# Designing a nanobody against a DUF3108 protein

The target is a DUF3108 domain-containing protein from Flavobacteriaceae.

Target sequence: MKYFFLSILFFAFANSSYSQCSKFYPLQAGVKMELTTYDKKGKEVAIMSSTITEVRTDGNQQIATISSSMKDKKGKQLADSGYEIRCTGNLLSIDFKSMINAAMMEQYKDMDIEVSGTNVDLPSDLKVGDKLNDAQMDLKISLAGMPMNVKTEVKDREVIAKESITTPAGTFECYVITYSTSLKMGMTRTSNGKQWISEGVGLVKQEDYASNGQVNSSTVLTAFSK

Starting nanobody (both chains are numbered sequentially): QVQLQESGGGLVQAGGSLRLSCAASGSTFLYILHGWYRQAPGKEREFVAAIYRDEPDDYADSVKGRFTISRDNAKNTVYLQMNSLKPEDTAVYYCAVRDDVGPFGFYWGQGTQVTVSS

Here is the predicted structure of the unmutated complex.
């Protein structure tokens, strides 16, 4: 009798705690993750520690706030950042506009800043061969006749495989997404990338490639807790 | 926080040389780009030169052969050697970095004035 009652309670809470679009990323306050980046020689260059600090509901959306802290291999603080993930129906979106951090806004407080573009979308029902939406951000900074435009694009996003990945944080069944990124800031730089994304975890691994196809850097999930 | 400090600007006669320095807080291994932009009065900010993490150095056509960018990784510092300066090179020169922490890590220095007299 106690087992049946507890089973019913867990089933009810599971239904109320998960939306369809949170399949990959756990939208739960207190989730922590550590991502470690390595250069092309395999040397550790940075550790990013992230925490989901808040999850709220706004209409038909769940919105998770992420706080991130990045340190170099010597433990020196490099950056603080934050962003929001939005979950609506079967679509998860990384809110790129929320990635403009307070220190950046303070540096430009006497300037006009315009941010436009799209989010980075992730449907909950991935299949090998799926093409995913492009993403872009346009940042315009103006001070007394000094306009500057910065454009970041993520294009050619495709689910190419399913793979098992082992990291210091565990072993994960991942969907593999390839993409290209371009940066336009008076000049244009384009590079290719690959992401491994696992259900209930999110990003497990990411690789960035040089123009000759060699790995420039890799990022792996080195710790994860709920 | 990323902070950038430019130095080395000043007044110089045409044909002269200057060396700009940009010291950055943090590790340059995280920067996709560390470079220089310039802005003359009434004009848009334009690209001058950059060191990329994993690509060849790049220069604007207007400065090729005259300007050389270099880096001292131990000091987290990028230099711009400007030779054969022309009055058209007169501008505020800004150091800039692009990091790879997220899609939108851009940071600018406060700028250093370069004035080339004819």
């Amino acid at each position: 009798m106690k087992y049946f009652f507890l089973s019913i309670l867990f089933f009810a809470f599971a239904n109320s705690s998960y939306s369809q679009c949170s399949k990959f990323y756990p939208l739960q306050a207190g989730v922590k993750m550590e991502l470690t980046t390595y250069d092309k020689k395999g040397k550790e260059v940075a550790i990013m520690s992230s925490t989901i600090t808040e999850v709220r509901t706004d209409g038909n959306q769940q919105i998770a706030t992420i706080s991130s802290s990045m340190k170099d291999k010597k433990g020196k603080q490099l950056a603080d950042s934050g962003y929001e993930i939005r979950c609506t129906g079967n679509l998860l979106s990384i809110d790129f506009k929320s990635m403009i951090n307070a220190a950046m806004m303070e540096q430009y407080k006497d300037m006009d800043i315009e941010v436009s573009g799209t989010n980075v979308d992730l449907p909950s029902d991935l299949k090998v061969g799926d093409k995913l939406n492009d993403a872009q951000m346009d940042l315009k900074i103006s001070l007394a006749g000094m306009p500057m435009n910065v454009k970041t694009e993520v294009k050619d996003r495709e689910v190419i495989a399913k793979e098992s990945i082992t990291t210091p944080a565990g072993t994960f069944e991942c969907y593999v997404i390839t993409y290209s990124t371009s940066l336009k800031m008076g000049m244009t730089r384009t590079s290719n990338g690959k992401q491994w994304i696992s259900e209930g975890v999110g990003l497990v691994k990411q690789e960035d490639y040089a123009s000759n196809g060699q790995v420039n850097s890799s990022t792996v999930l080195t710790a994860f807790s709920k | 926080q990323v902070q950038l400090q430019e130095s080395g600007g000043g007044l110089v006669q045409a044909g002269g040389s200057l060396r700009l320095s940009c010291a950055a807080s943090g590790s340059t291994f995280l920067y996709i780009l560390h470079g220089w932009y310039r802005q003359a009065p009434g004009k848009e900010r334009e690209f001058v030169a950059a060191i990329y993490r994993d690509e060849p150095d790049d220069y604007a056509d207007s400065v090729k052969g005259r300007f050389t960018i270099s880096r001292d990784n131990a000091k987290n510092t990028v230099y711009l050697q400007m030779n054969s300066l022309k009055p058209e090179d007169t501008a505020v020169y800004y150091c800039a970095v692009r990091d790879d922490v997220g899609p939108f890590g851009f940071y600018w220095g406060q700028g250093t004035q370069v004035t080339v007299s004819s």

Every structure and binding effect described here is computed, not measured.

## CDR2 and the edge of CDR1

Problem: The binder's Y52 rests against target M187 and R189. What does Y52F do?

Solution: It comes out ahead in the prediction and becomes the baseline. The ring keeps both partners, and binder F104 gains target L139. The hydroxyl appears dispensable, though local contacts do not explain the gain.

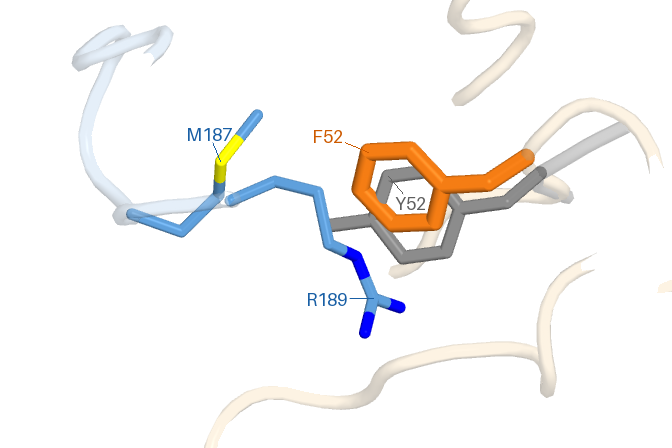
Y52F beside target M187 and R189, with the old side chain gray, the new one orange and target residues blue. Each close-up shows one of several predicted models, with close polar atoms joined by dashes; the description keeps to bonds found in a majority of the models.

Problem: Binder S27 only grazes target L78. How does S27I fare?

Solution: The change is predicted to be very damaging and is dropped. The model cannot place this mutant reliably, so the cause is uncertain; a branched, nonpolar side chain may fit poorly here.

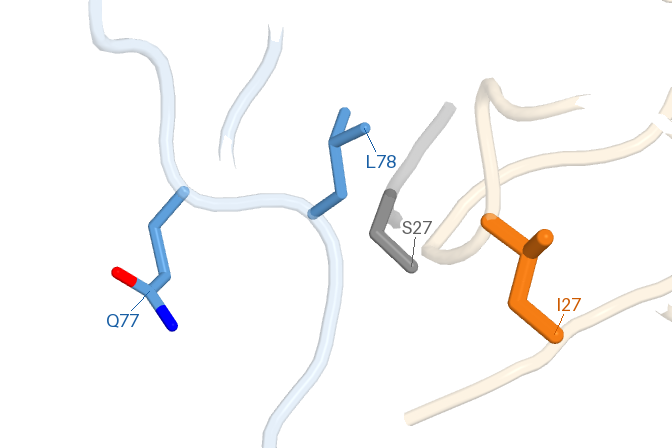
S27I near target Q77 and L78.

## CDR3 and CDR1 on the hydrophobic surface

Problem: Binder F104 touches target F96, I100, M104, V115, M137 and L139. What follows from F104A?

Solution: The prediction is level, and the baseline stays. Alanine retains only target I100 and M104, while binder P103 picks up target F96. The ring seems to contribute less than its reach suggests.

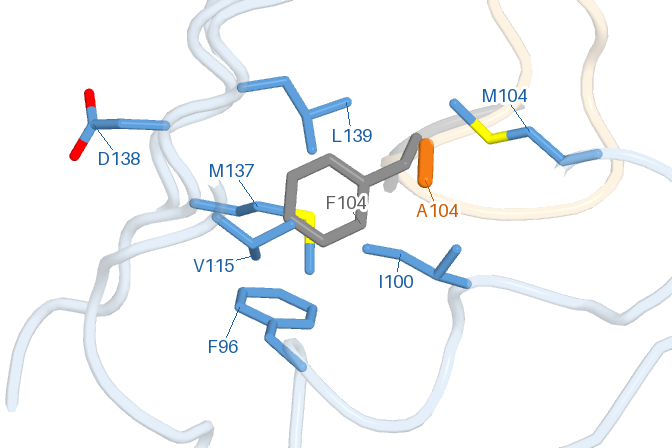
F104A among target F96, I100, M104, V115, M137 and L139.

Problem: Binder I32 has no lasting contact with the target. What about I32Y?

Solution: This is predicted to be advantageous and is kept. Tyrosine reaches target L183 and R189, probably covering surface that isoleucine leaves unused. That apparently outweighs losing the salt bridge from binder D54 to target K40.

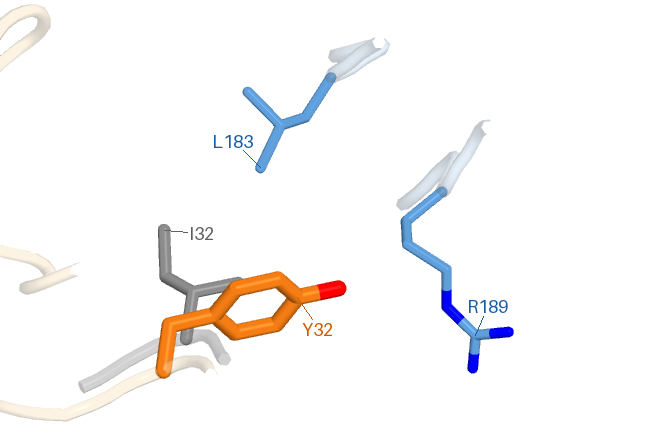
I32Y with target L183 and R189.

Problem: Binder F106 lies against target M148, V150 and M185, and its backbone hydrogen-bonds to target Y108. How does F106V compare?

Solution: The mutant comes out ahead in the prediction and is the new baseline. Valine gives up M148 but keeps the rest. A smaller side chain may let its neighbors settle: binder W108 gains target M185, and binder Q39 bonds to the backbone of target L143.

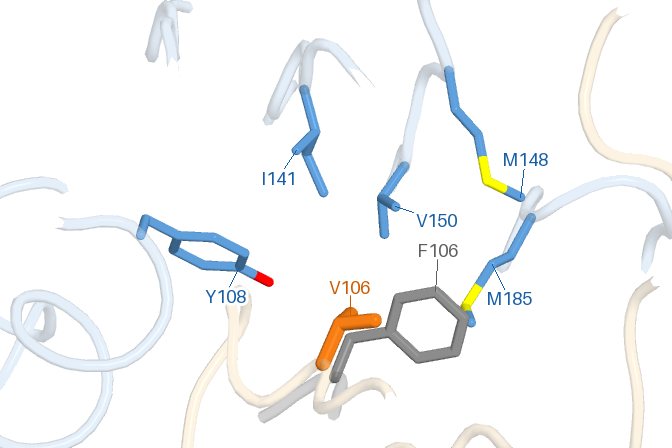
F106V with target Y108, M148, V150 and M185.

Problem: Binder F104 still sits among the target's hydrophobic residues from F96 to L139. What does F104I bring?

Solution: It falls behind in the prediction and is set aside. Isoleucine holds only target I100, M104 and L139, and the bond from binder Q39 disappears. Since alanine is tolerated, lost bulk is an unlikely explanation; the branched shape may suit this pose poorly.

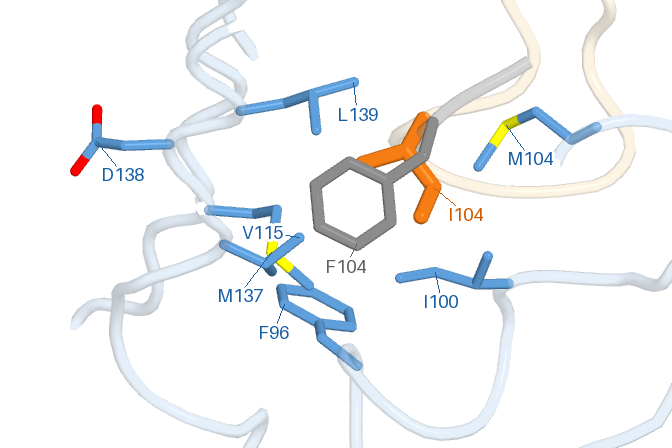
F104I among target F96, I100, M104, M137 and L139.

## CDR2 and CDR3 across the target's strands

Problem: Binder P56 brushes target R189, and binder V101 touches target A79. What happens with P56D and V101L together?

Solution: The pair is predicted to be advantageous, and both carry forward. D56 forms a salt bridge with target R189 and a hydrogen bond with S211, while L101 reaches target M70. Binder D54 also pairs with R189, as binder E55 and D58 let go. Charge pairing, longer hydrophobic reach or both could be responsible.

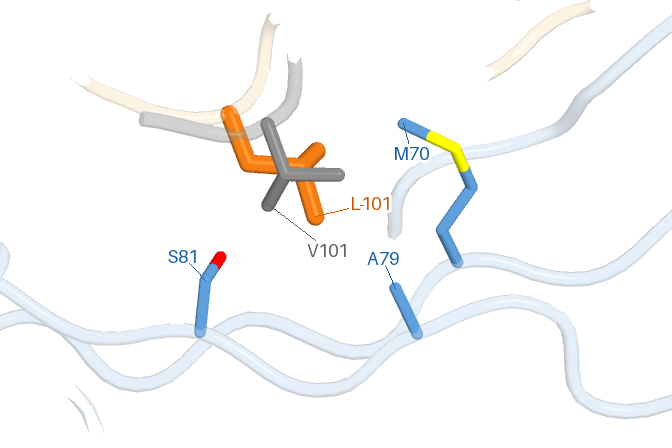
V101L near target M70, A79 and S81.

Problem: Binder R53 pairs with target D208, and binder R98 contacts target T152 and L183. Binder D100 has no steady partner, while F104 occupies its hydrophobic patch. How do R53S, R98Y, D100R and F104I fare together?

Solution: They come out ahead in the prediction, and all enter the baseline. The pose shifts. S53 hydrogen-bonds to target N216, and R100 to target T181. Y98 keeps the T152 bond and lies on target V150, L183 and M185, a nonpolar surface that plausibly prefers a ring to a charge. I104 touches target M137 and pairs backbone to backbone with target M99 and N101. No single change can take the credit, but the earlier setback with F104I evidently depends on context.

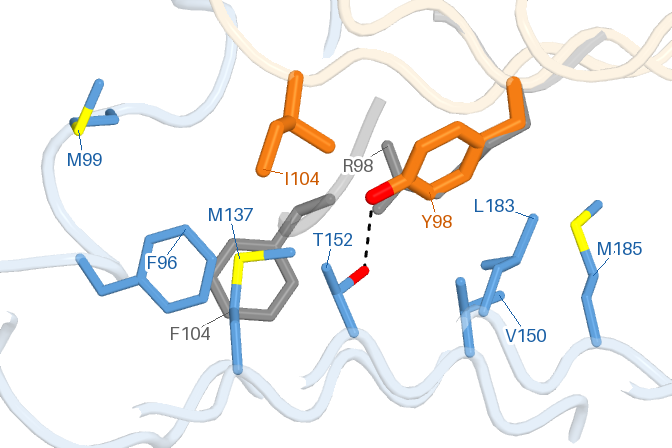
F104I and R98Y with target M99, M137, V150, T152, L183 and M185, the old binder laid onto the new pose.

Problem: Binder L33 touches target L183 and M187, and binder D56 pairs with target R189. Binder Y98 covers the patch around target V150, and binder L101 meets target T37 and M70. What comes of L33F, D56P, Y98H and L101V?

Solution: The mutant lands far behind in the prediction and is discarded. In a shifted pose, F33 adds target M185, but P56 loses its contact, H98 keeps only L183, and V101 merely skims the target. Thinner packing probably matters, though the changes cannot be separated.

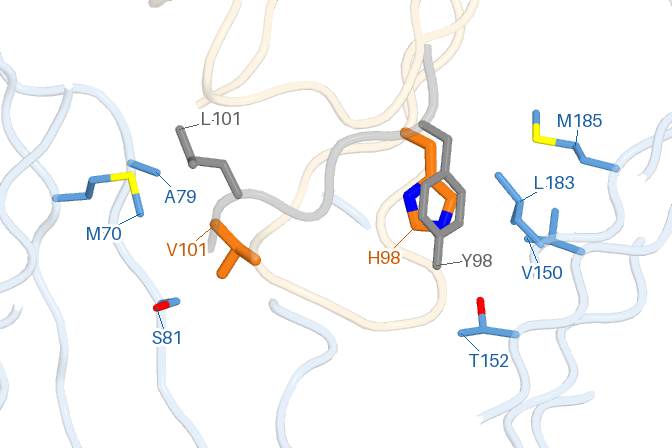
Y98H and L101V with target M70, A79, V150, T152, L183 and M185.

Problem: Binder F52 lies on target M187 and R189. What is the effect of F52E?

Solution: It is predicted to be severely damaging and is not kept. Glutamate forms a salt bridge with R189 but leaves M187, and binder Y32 loses target L183 and R189. A charge seems a poor replacement for a ring that supports nearby packing.

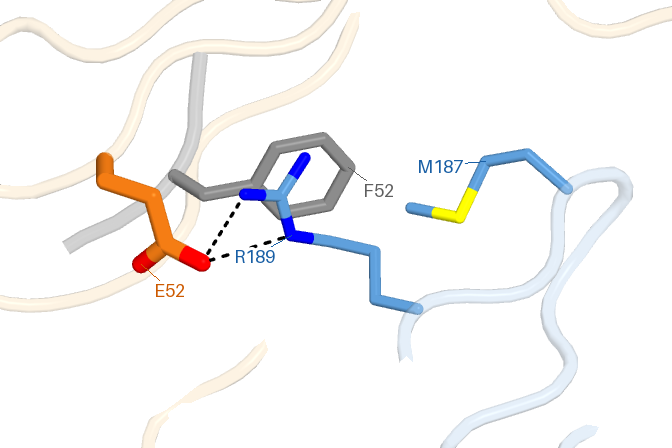
F52E beside target M187 and R189.

## The tips of the loops

Problem: Binder L30 touches target V45, and binder R100 bonds to target T181. Binder G102 grazes target M48 and M70, while binder P103 rests on target A79, S81 and N101. What do L30N, R100T, G102H and P103I do?

Solution: They come out behind in the prediction, so the baseline stands. H102 gains target M48 and T219, and I103 spreads onto target M48, M70 and D80, but N30 and T100 hold nothing steadily. The added packing may fail to repay those losses, or replacing glycine and proline may strain the loop.

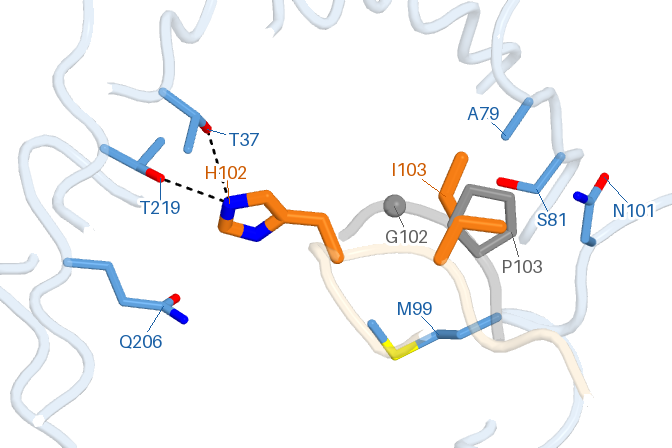
P103I and G102H near target T37, A79, S81, N101 and T219.

Problem: Binder S27 now bonds to target D72, binder L30 touches target V45, and binder D54 and D56 both pair with target R189. How do S27G, L30K, D54R and D56V compare?

Solution: The set is predicted to be highly damaging and is rejected. No trustworthy pose emerges. Removing both acids and placing an arginine near R189 could cause repulsion, but the CDR1 changes may also contribute.

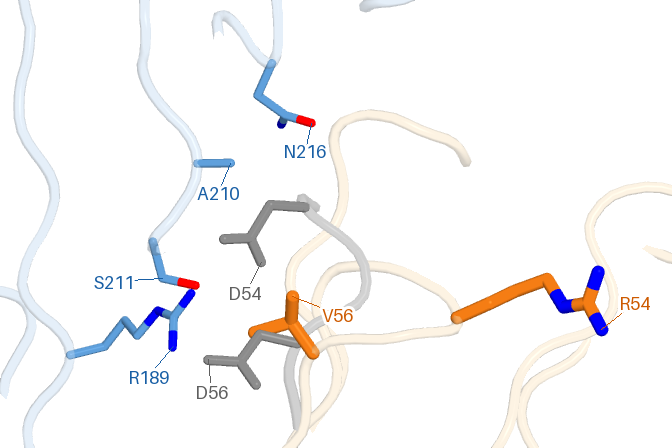
D54R and D56V near target R189, A210, S211 and N216, with the mutant laid onto the earlier design's pose.

Problem: Binder P103 sits against target A79, S81 and N101. What does P103T do alone?

Solution: It is predicted to be tolerated, without displacing the baseline. Threonine hydrogen-bonds to target N101, but leaves A79 and S81, and binder Y107 loses its own bond to N101. The exchange appears even.

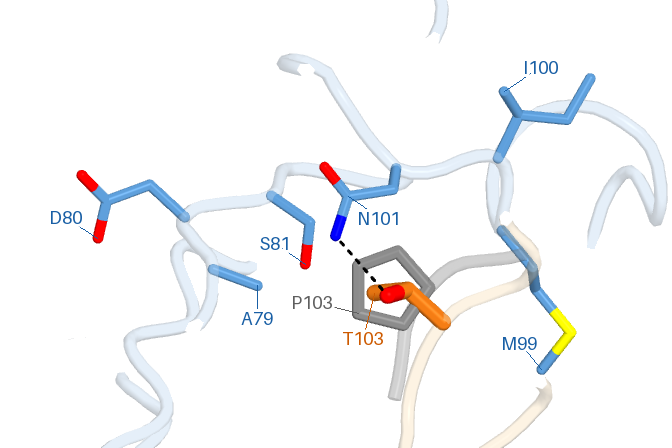
P103T near target A79, S81 and N101.

## CDR2 and the stem of CDR3

Problem: Binder D56 both touches target R189 and forms a salt bridge with it. What about D56H?

Solution: The prediction hardly moves, and D56 stays. Histidine still leans on R189 without the salt bridge. That bridge seems optional, perhaps because binder D54 supplies another.

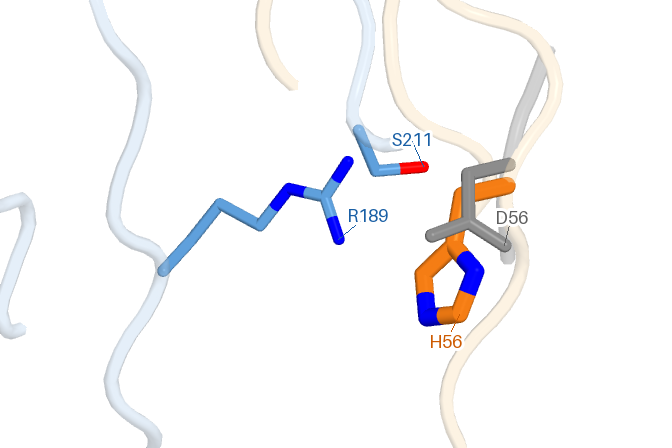
D56H beside target R189 and S211.

Problem: With binder F52 on target M187 and R189, how does the reversal F52Y fare?

Solution: The two tie in the prediction, and F52 remains. Tyrosine keeps R189 but loses M187. Either ring apparently serves here, so the earlier advantage of phenylalanine seems to depend on its surroundings.

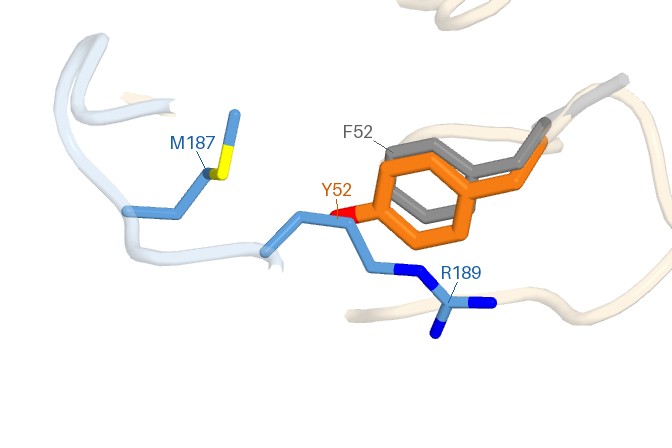
F52Y beside target M187 and R189.

Problem: Binder S53 hydrogen-bonds to target N216, and binder R100 to target T181. What follows from S53G with R100Y?

Solution: This mutant comes out far behind in the prediction and is dropped. G53 scarcely meets N216, and Y100 only brushes target D208. Binder D54 also loses target R189, A210 and S211, suggesting that one or both changes loosen CDR2's polar network.

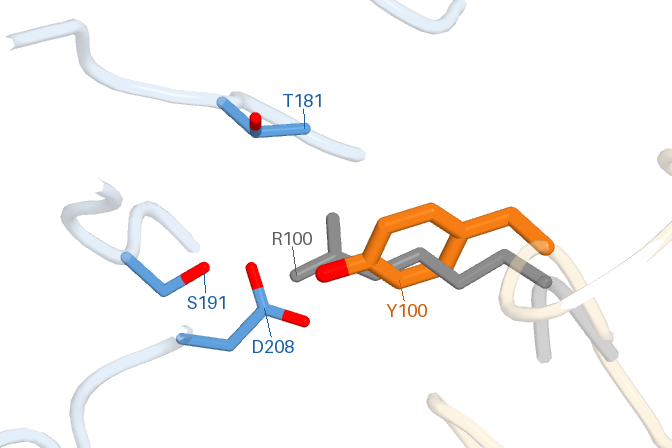
R100Y near target T181, S191 and D208.

Problem: Binder A96 lightly touches target M185. What does A96Q do?

Solution: The change is predicted to be very damaging and is not adopted. Glutamine presses on M185 and the pose shifts, separating binder Y32 from target S191 and binder P103 from target N101. The larger, polar side chain probably acts as a wedge.

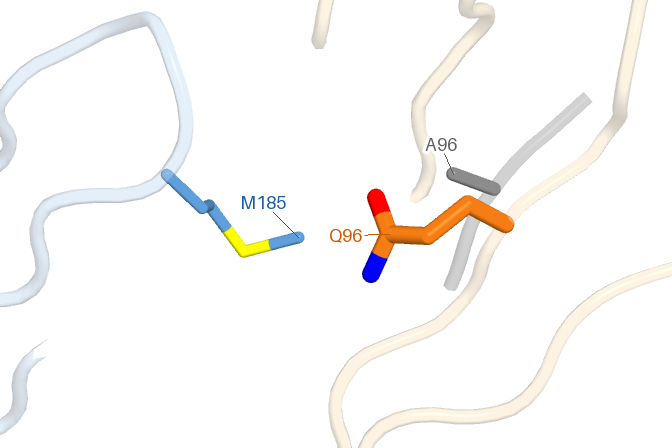
A96Q beside target M185.

## What the target wants from a binder

The best design carries I32Y, Y52F, R53S, P56D, R98Y, D100R, V101L, F104I and F106V. It comes out far ahead of the start in the prediction, with a confidently modelled interface.

Final sequence: QVQLQESGGGLVQAGGSLRLSCAASGSTFLYYLHGWYRQAPGKEREFVAAIFSDEDDDYADSVKGRFTISRDNAKNTVYLQMNSLKPEDTAVYYCAVYDRLGPIGVYWGQGTQVTVSS

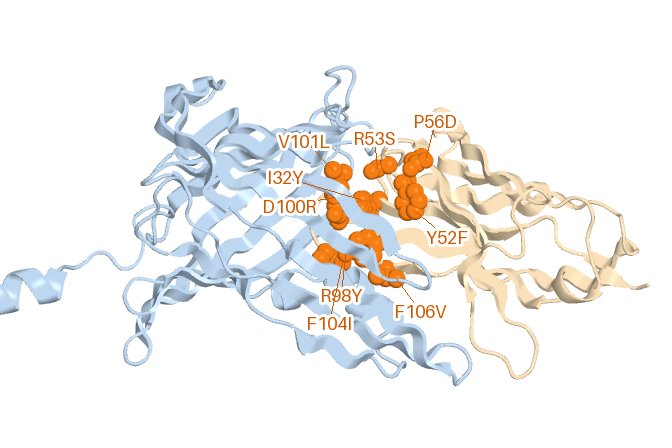
The final complex, with the target pale blue, the binder pale orange and side chains that differ from the start as orange spheres.

The predictions favor nonpolar cover over the target's V150, L183, M185 and M187. On the binder, that means tyrosine at 32, an aromatic ring at 52 and a compact valine at 106, supported by L33, Y98 and framework residues Y37, F47 and W108.

They also favor a polar CDR2, with binder S53 bonding to target N216 and D54 facing target R189. Binder R100 bonds to target T181, L101 reaches target M70, and I104 pairs its backbone with target M99 and N101. Support for these residues comes only from combined changes. Binder positions 56 and 103 allow some variation, and the preferred side chain at 104 depends on context.

The predictions argue against isoleucine at binder position 27, glutamate at 52 and glutamine at 96, and against combinations that strip CDR2 of its hydrogen bonds or acids. A new contact is a poor trade when it unseats those around it.